A lysine sits in a loop of 50S ribosomal protein L14e, between a short hydrophobic strand and a helix dotted with acidic residues and alanines. Together they form the site for the nanobody designed here.

Target: MMDVGRVCTKIAGRDAGKKCVITEIIDDKYVMVDGECRARRVNINHLEPLDLVLKVNKSMSKEDIISAMKEAGLKLKERKRNQKELKQNKK

Starting nanobody: QVQLVESGGGLVQAGGSLRLSCAASGITFSRKVMAWYRQDPGKQRALVARIFLAGSTDYDDSVKGRFTISRDNAKNTVHLQMNSLKPEDTAVYYCNAESLFSSDNYWGQGTQVTVSS

The two are predicted to dock like this:
Amino acid sequence: MMDVGRVCTKIAGRDAGKKCVITEIIDDKYVMVDGECRARRVNINHLEPLDLVLKVNKSMSKEDIISAMKEAGLKLKERKRNQKELKQNKK
Amino acid sequence: QVQLVESGGGLVQAGGSLRLSCAASGITFSRKVMAWYRQDPGKQRALVARIFLAGSTDYDDSVKGRFTISRDNAKNTVHLQMNSLKPEDTAVYYCNAESLFSSDNYWGQGTQVTVSS
Repeated sequence: MMDVGRVCTKIAGRDAGKKCVITEIIDDKYVMVDGECRARRVNINHLEPLDLVLKVNKSMSKEDIISAMKEAGLKLKERKRNQKELKQNKK
Repeated sequence: QVQLVESGGGLVQAGGSLRLSCAASGITFSRKVMAWYRQDPGKQRALVARIFLAGSTDYDDSVKGRFTISRDNAKNTVHLQMNSLKPEDTAVYYCNAESLFSSDNYWGQGTQVTVSS
């Protein structure tokens, strides 16, 4: 379910828990993302897809993407502490 | 009930200006991508200008530098400032509201713009 416009949660690194959108499919391993995270190439294994698809347009800014995610009702990740607590509880 | 009501169209001499307005009701305006489309007789509607939720814009090449789209989320309005009008700008102009996450897509009834030479 890794398609252009897919809303995802990053699952690793200091951006873990942040929401982003796939803006481009590079190949079967890598995609471009933007959103709460820096616009960058990311391995699909570092993304958890959500059941939401944004109609992405190349004229959209990062702020447009973030606003769209907020207006869709997503709770954007605020701080790292909450993510660590969730990971600990899953163990 | 969703309504998009356009105003500001009319007859104007080439080189003149018009300001189109669209008042929206019955939608969550801040959640919509707002746009102006035009329709020529016998043709499909074509994008003129689009404004996204945080204010980024997208323009057809033929109107860049002449037209400016803007939105006022407090008043639920979108505007198209049309400067340096040409006879080729003559068309019916439609206000459009579109969701980024669904097939929801709403249209006004259109306003005629006529530019005489």

Numbering runs sequentially along each chain, not by an antibody scheme. The lysine is the target's K55, the strand is L52 to L54, and the helix includes E63 to A72. All structures and binding changes here are computed, not measured. Each round edits the template, meaning the best design so far.

## Round 1: S102I

The binder's S102, in CDR3, hydrogen-bonds through its backbone to the target's K55. Can isoleucine take its place?

Result: The edit is expected to hurt badly, and no reliable pose emerges. Isoleucine could make the same backbone bond, so the contacts don't explain the loss.

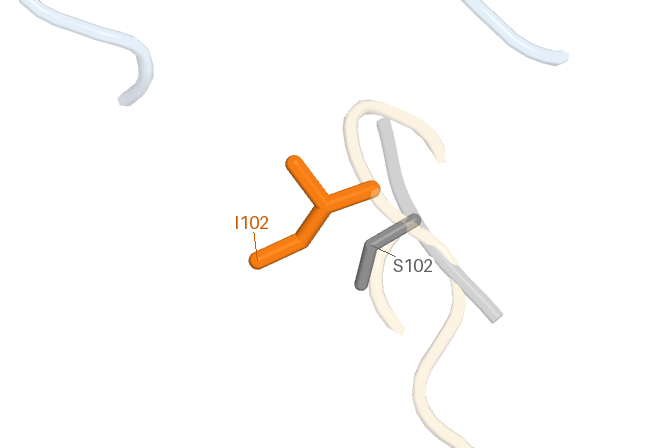
S102I on the template's pose, with old side chains gray, new ones orange and target residues blue, though none is near enough to appear here. Here and below, any dashes link polar atoms that lie close in one sampled model; only those that persist from model to model count as bonds in the text.

## Round 2: F101R

The binder's F101 rests against the target's V53, L54, A68 and A72. What happens with arginine there?

Result: The variant is predicted to bind far more weakly, with no dependable placement. This patch between strand and helix is hydrophobic, and probably a poor home for a charge.

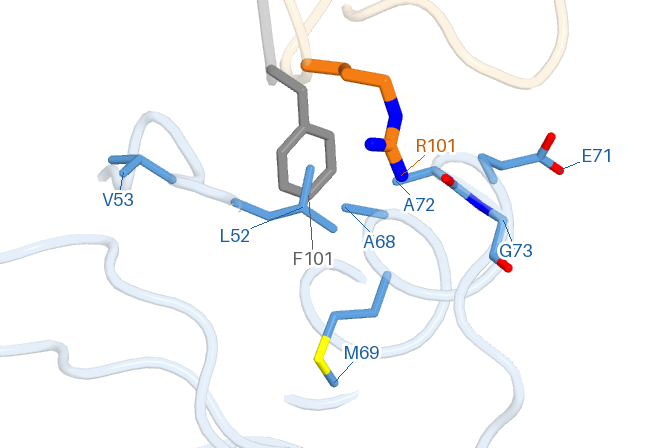
F101R on the template's pose, near the target's V53, A68, E71 and A72.

## Round 3: L53N and S56A

In CDR2, the binder's L53 lies against the target's S67 and A68, while S56 hydrogen-bonds to the target's S61 and D64. How do asparagine and alanine fare?

Result: The pair underperforms severely in silico, leaving the pose uncertain. A hydrophobic side chain and a hydroxyl vanish together, and either loss could be responsible.

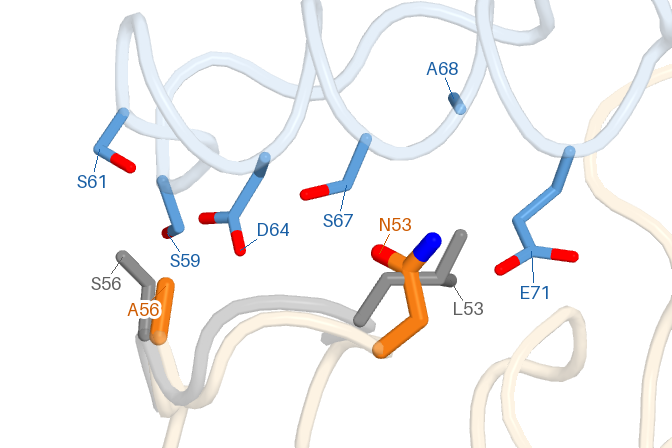
L53N and S56A on the template's pose, with the target's S61, D64, S67 and A68.

## Round 4: L53I and S56A

What if S56A, at the target's S61 and D64, comes with isoleucine replacing the leucine that touches S67 and A68?

Result: This too is predicted to diminish binding sharply, without a trustworthy pose. Position 53 stays hydrophobic, so suspicion falls on the missing hydroxyl, though isoleucine's different branching could also matter.

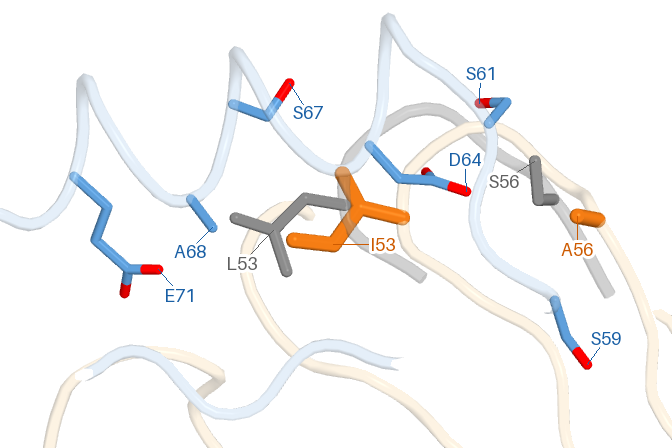
L53I and S56A beside the target's S61, D64, S67 and A68.

## Round 5: F101W and S102T

The binder's F101 covers the hydrophobic patch, and its S102 backbone bonds to the target's K55. How do tryptophan and threonine compare?

Result: The pair is predicted to boost binding and becomes the template. W101 keeps the old contacts, reaches the target's V7 and L52, and hydrogen-bonds to the backbone of A68. T102 retains the K55 bond. The broader ring and its NH are a plausible cause, but neither edit is tested alone.

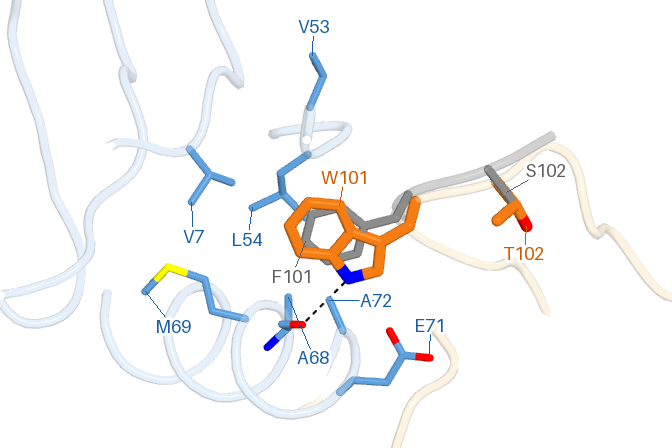
F101W and S102T with the target's V7, V53, L54, A68 and A72.

## Round 6: F52R

The binder's F52 sits against the target's N57, S59, M60 and D64. Does arginine suit these neighbors?

Result: Much weaker binding is predicted, and the pose becomes unreliable. Arginine could in principle pair with D64, but a flat ring against M60 seems to be worth more.

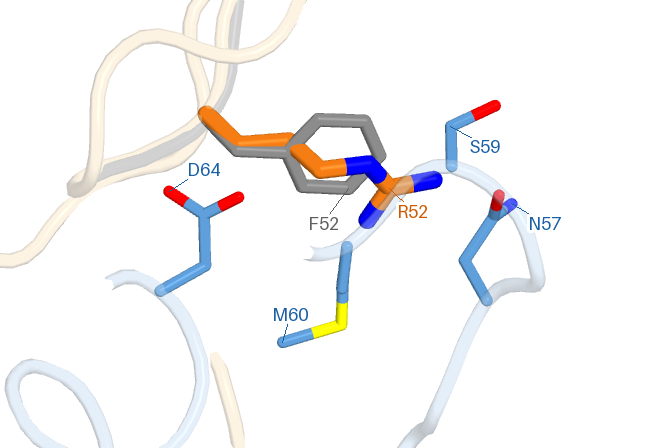
F52R on the template's pose, among the target's N57, S59, M60 and D64.

## Round 7: T57I and L100A

The binder's T57 only grazes the target's S59. L100 touches L54, K55 and M60 and shares a backbone hydrogen bond with K55. What do isoleucine at 57 and alanine at 100 do?

Result: Together they are expected to hurt greatly, and no clear pose forms. Trimming the leucine likely sacrifices hydrophobic packing, although T57I may contribute.

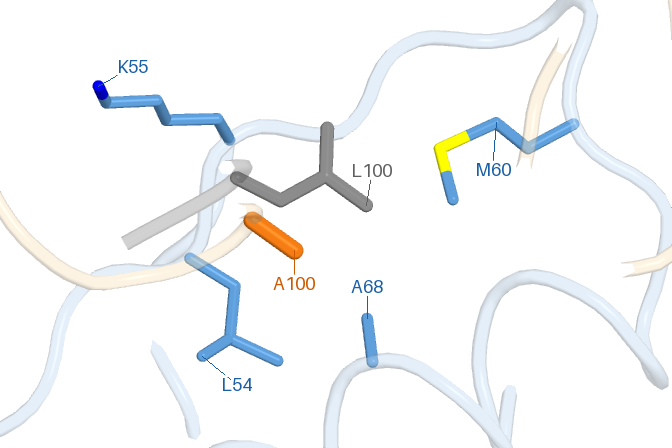
L100A near the target's L54, K55 and M60.

## Round 8: R31K and T102S

In CDR1, the binder's R31 leans on the target's E71, while T102 holds the backbone bond to K55. What comes of lysine at 31 and a return to serine at 102?

Result: The variant outperforms the template in silico and replaces it. Both positions keep their contacts. The binder's L53 and W101 now also touch E71, while W101 leaves the target's V7 and V53, and L100 leaves L54. A small shift toward the helix may be the benefit, but neither edit can claim it alone.

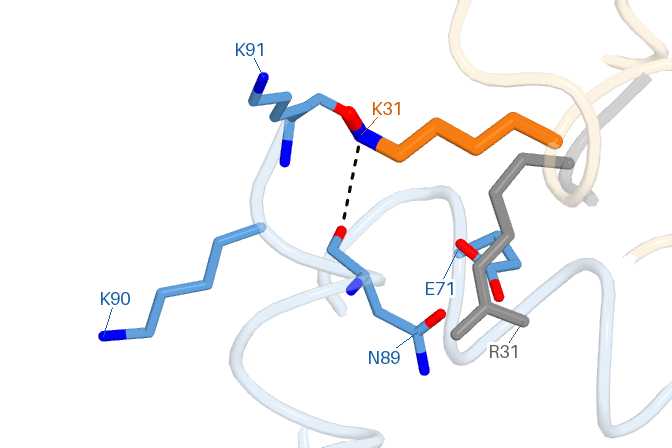
R31K, with the earlier binder laid onto the new pose, near the target's E71, N89, K90 and K91.

## Round 9: S56K and L100D

The binder's S56 bonds to the target's S61 and D64, and L100 lies against K55 and M60. Can lysine and aspartate, each opposite in charge to a neighbor, serve here?

Result: The design is predicted to bind far more weakly and has no credible pose. Potential salt bridges apparently cannot replace a compact hydroxyl and hydrophobic packing, though the two effects can't be separated.

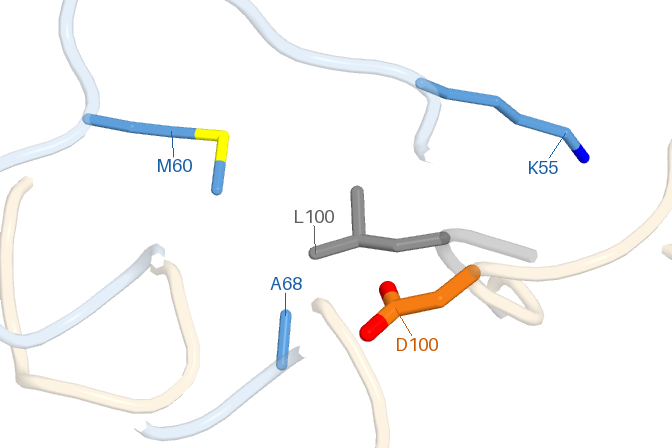
L100D on the template's pose, near the target's K55, M60 and A68.

## Round 10: K31Y and F52K

The binder's K31 touches the target's E71, and F52 covers M60 and its neighbors. What if 31 turns aromatic and 52 turns positive?

Result: A steep drop in binding is predicted, with the placement in doubt. F52K echoes the arginine of round 6 and may be enough, leaving the effect of K31Y unknown.

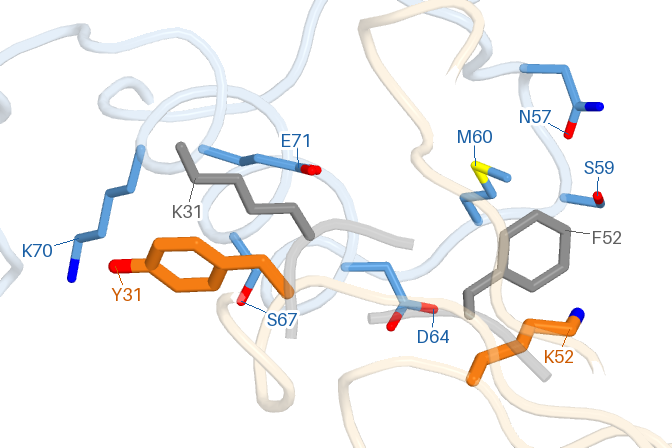
K31Y and F52K with the target's N57, M60, D64 and E71.

## Round 11: T28I

The binder's T28, in CDR1, has no lasting contact with the target. Does isoleucine change anything?

Result: Predicted binding is about the same, and the template stays. I28 finds no stable partner either, which probably explains the indifference.

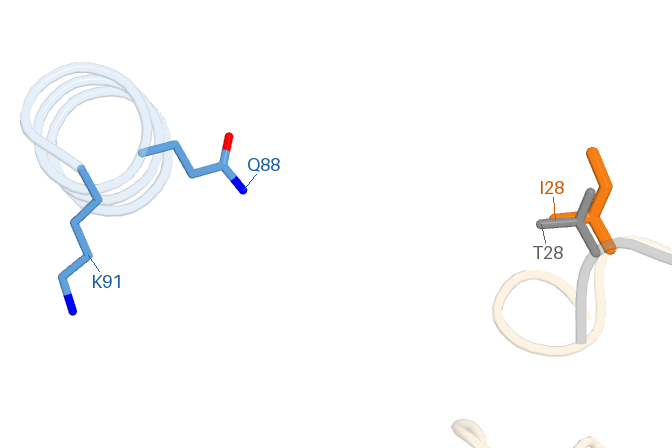
T28I with the target's Q88 and K91.

## Round 12: K31D and A54Y

The binder's A54 nestles against the target's E63 and D64, with a backbone bond to D64, and K31 meets E71. How do tyrosine at 54 and aspartate at 31 fare?

Result: These edits are expected to hurt substantially, and no convincing pose remains. Aspartate may repel E71, tyrosine may crowd the helix, or both.

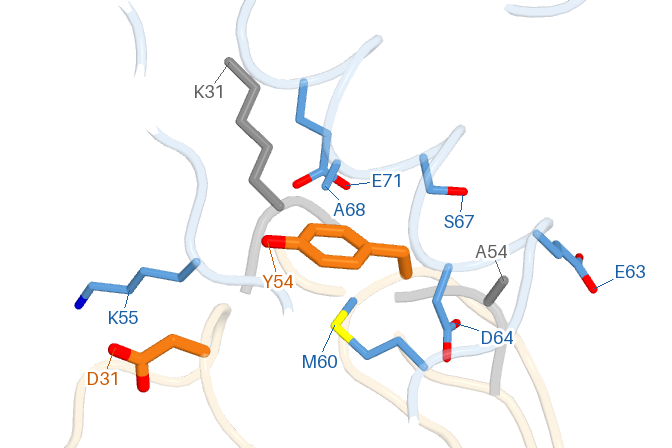
A54Y and K31D near the target's E63, D64 and E71.

## Round 13: K31H and A54H

What about histidine at both positions, replacing the lysine at the target's E71 and the alanine at E63 and D64?

Result: The variant badly underperforms in silico, again without a settled pose. With no acid at 31 this time, bulk at 54 is a shared suspect, but both rounds also remove the lysine.

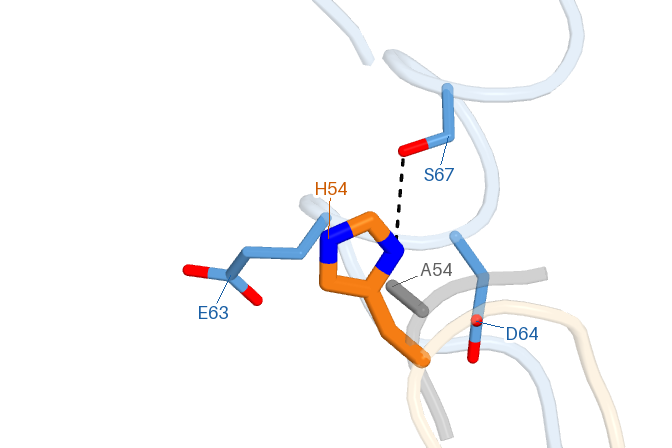
A54H beside the target's E63, D64 and S67.

## Round 14: K32Y

The binder's K32, in CDR1, makes no steady contact with the target. Does tyrosine there matter?

Result: The variant is predicted to bind more tightly and becomes the template. Y32 has no steady target contact either, so the contacts don't explain the gain. It might support the binder's own loops.

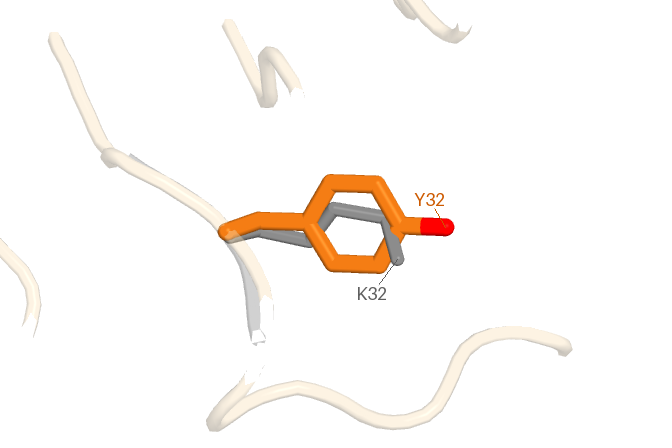
K32Y, with no target residue close enough to be drawn.

## Round 15: E98Y

The binder's E98, in CDR3, forms a salt bridge with the target's K55. What happens when tyrosine replaces it?

Result: Little change in binding is predicted, so the template keeps E98. Y98 makes no consistent target contact. The bridge seems dispensable, perhaps because CDR3 also holds K55 through its backbone.

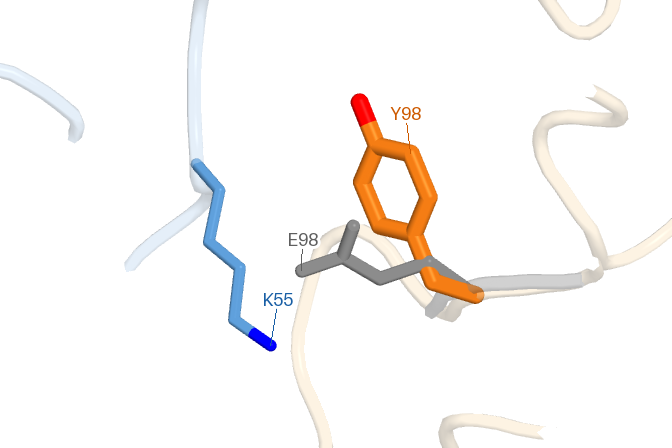
E98Y near the target's K55.

## Round 16: L53K and L100I

The binder's L53 lies along the target's S67, A68 and E71, and L100 against K55 and M60. Can lysine and isoleucine stand in?

Result: The pair is predicted to diminish binding drastically, and the pose is unresolved. Lysine may sit poorly over A68, or isoleucine may fit less well than leucine.

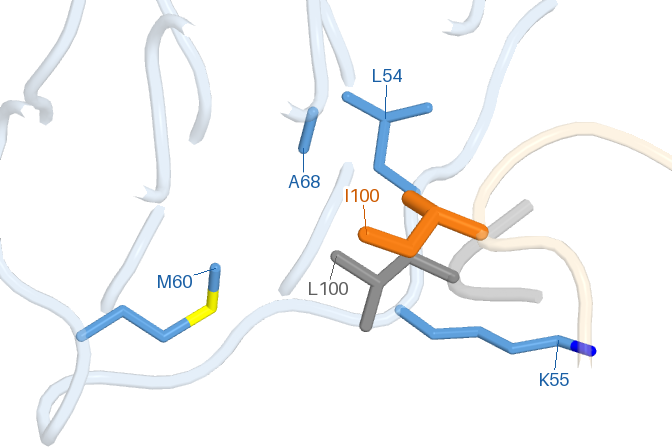
L100I with the target's L54, K55, M60 and A68.

## What this target wants

The best design comes from round 14. It carries R31K, K32Y and F101W, and is predicted to bind far more tightly than the start, with a confidently modelled interface.

Final nanobody: QVQLVESGGGLVQAGGSLRLSCAASGITFSKYVMAWYRQDPGKQRALVARIFLAGSTDYDDSVKGRFTISRDNAKNTVHLQMNSLKPEDTAVYYCNAESLWSSDNYWGQGTQVTVSS

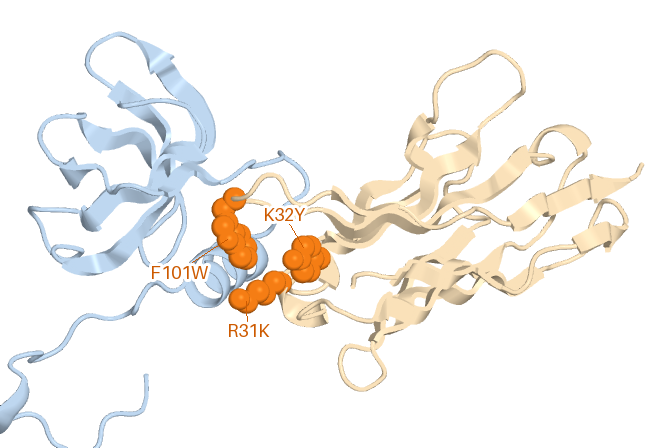
The final complex, with the target pale blue, the binder pale orange and side chains that differ from the start as orange spheres.

The predictions favor aromatic rings at two binder positions: W101 on the patch around the target's L54, A68 and A72, and F52 against M60. Arginine at either is strongly disfavored.

Around the target's K55, they favor backbone hydrogen bonds from the binder's S99, L100 and S102, while the E98 salt bridge appears optional. Position 102 accommodates serine or threonine, but not isoleucine.

Along the helix, the favored binder has a small A54 and G55 bonding through their backbones to the target's D64, an S56 hydroxyl for S61 and D64, and S30 and K31 at E71. Just off the interface, tyrosine is preferred to lysine at 32.

The predictions also argue for keeping the binder's L53 and L100, and against bulk at 54, an acid at 31 or losing the hydroxyl at 56. Those cautions are less certain, because each rests on paired edits.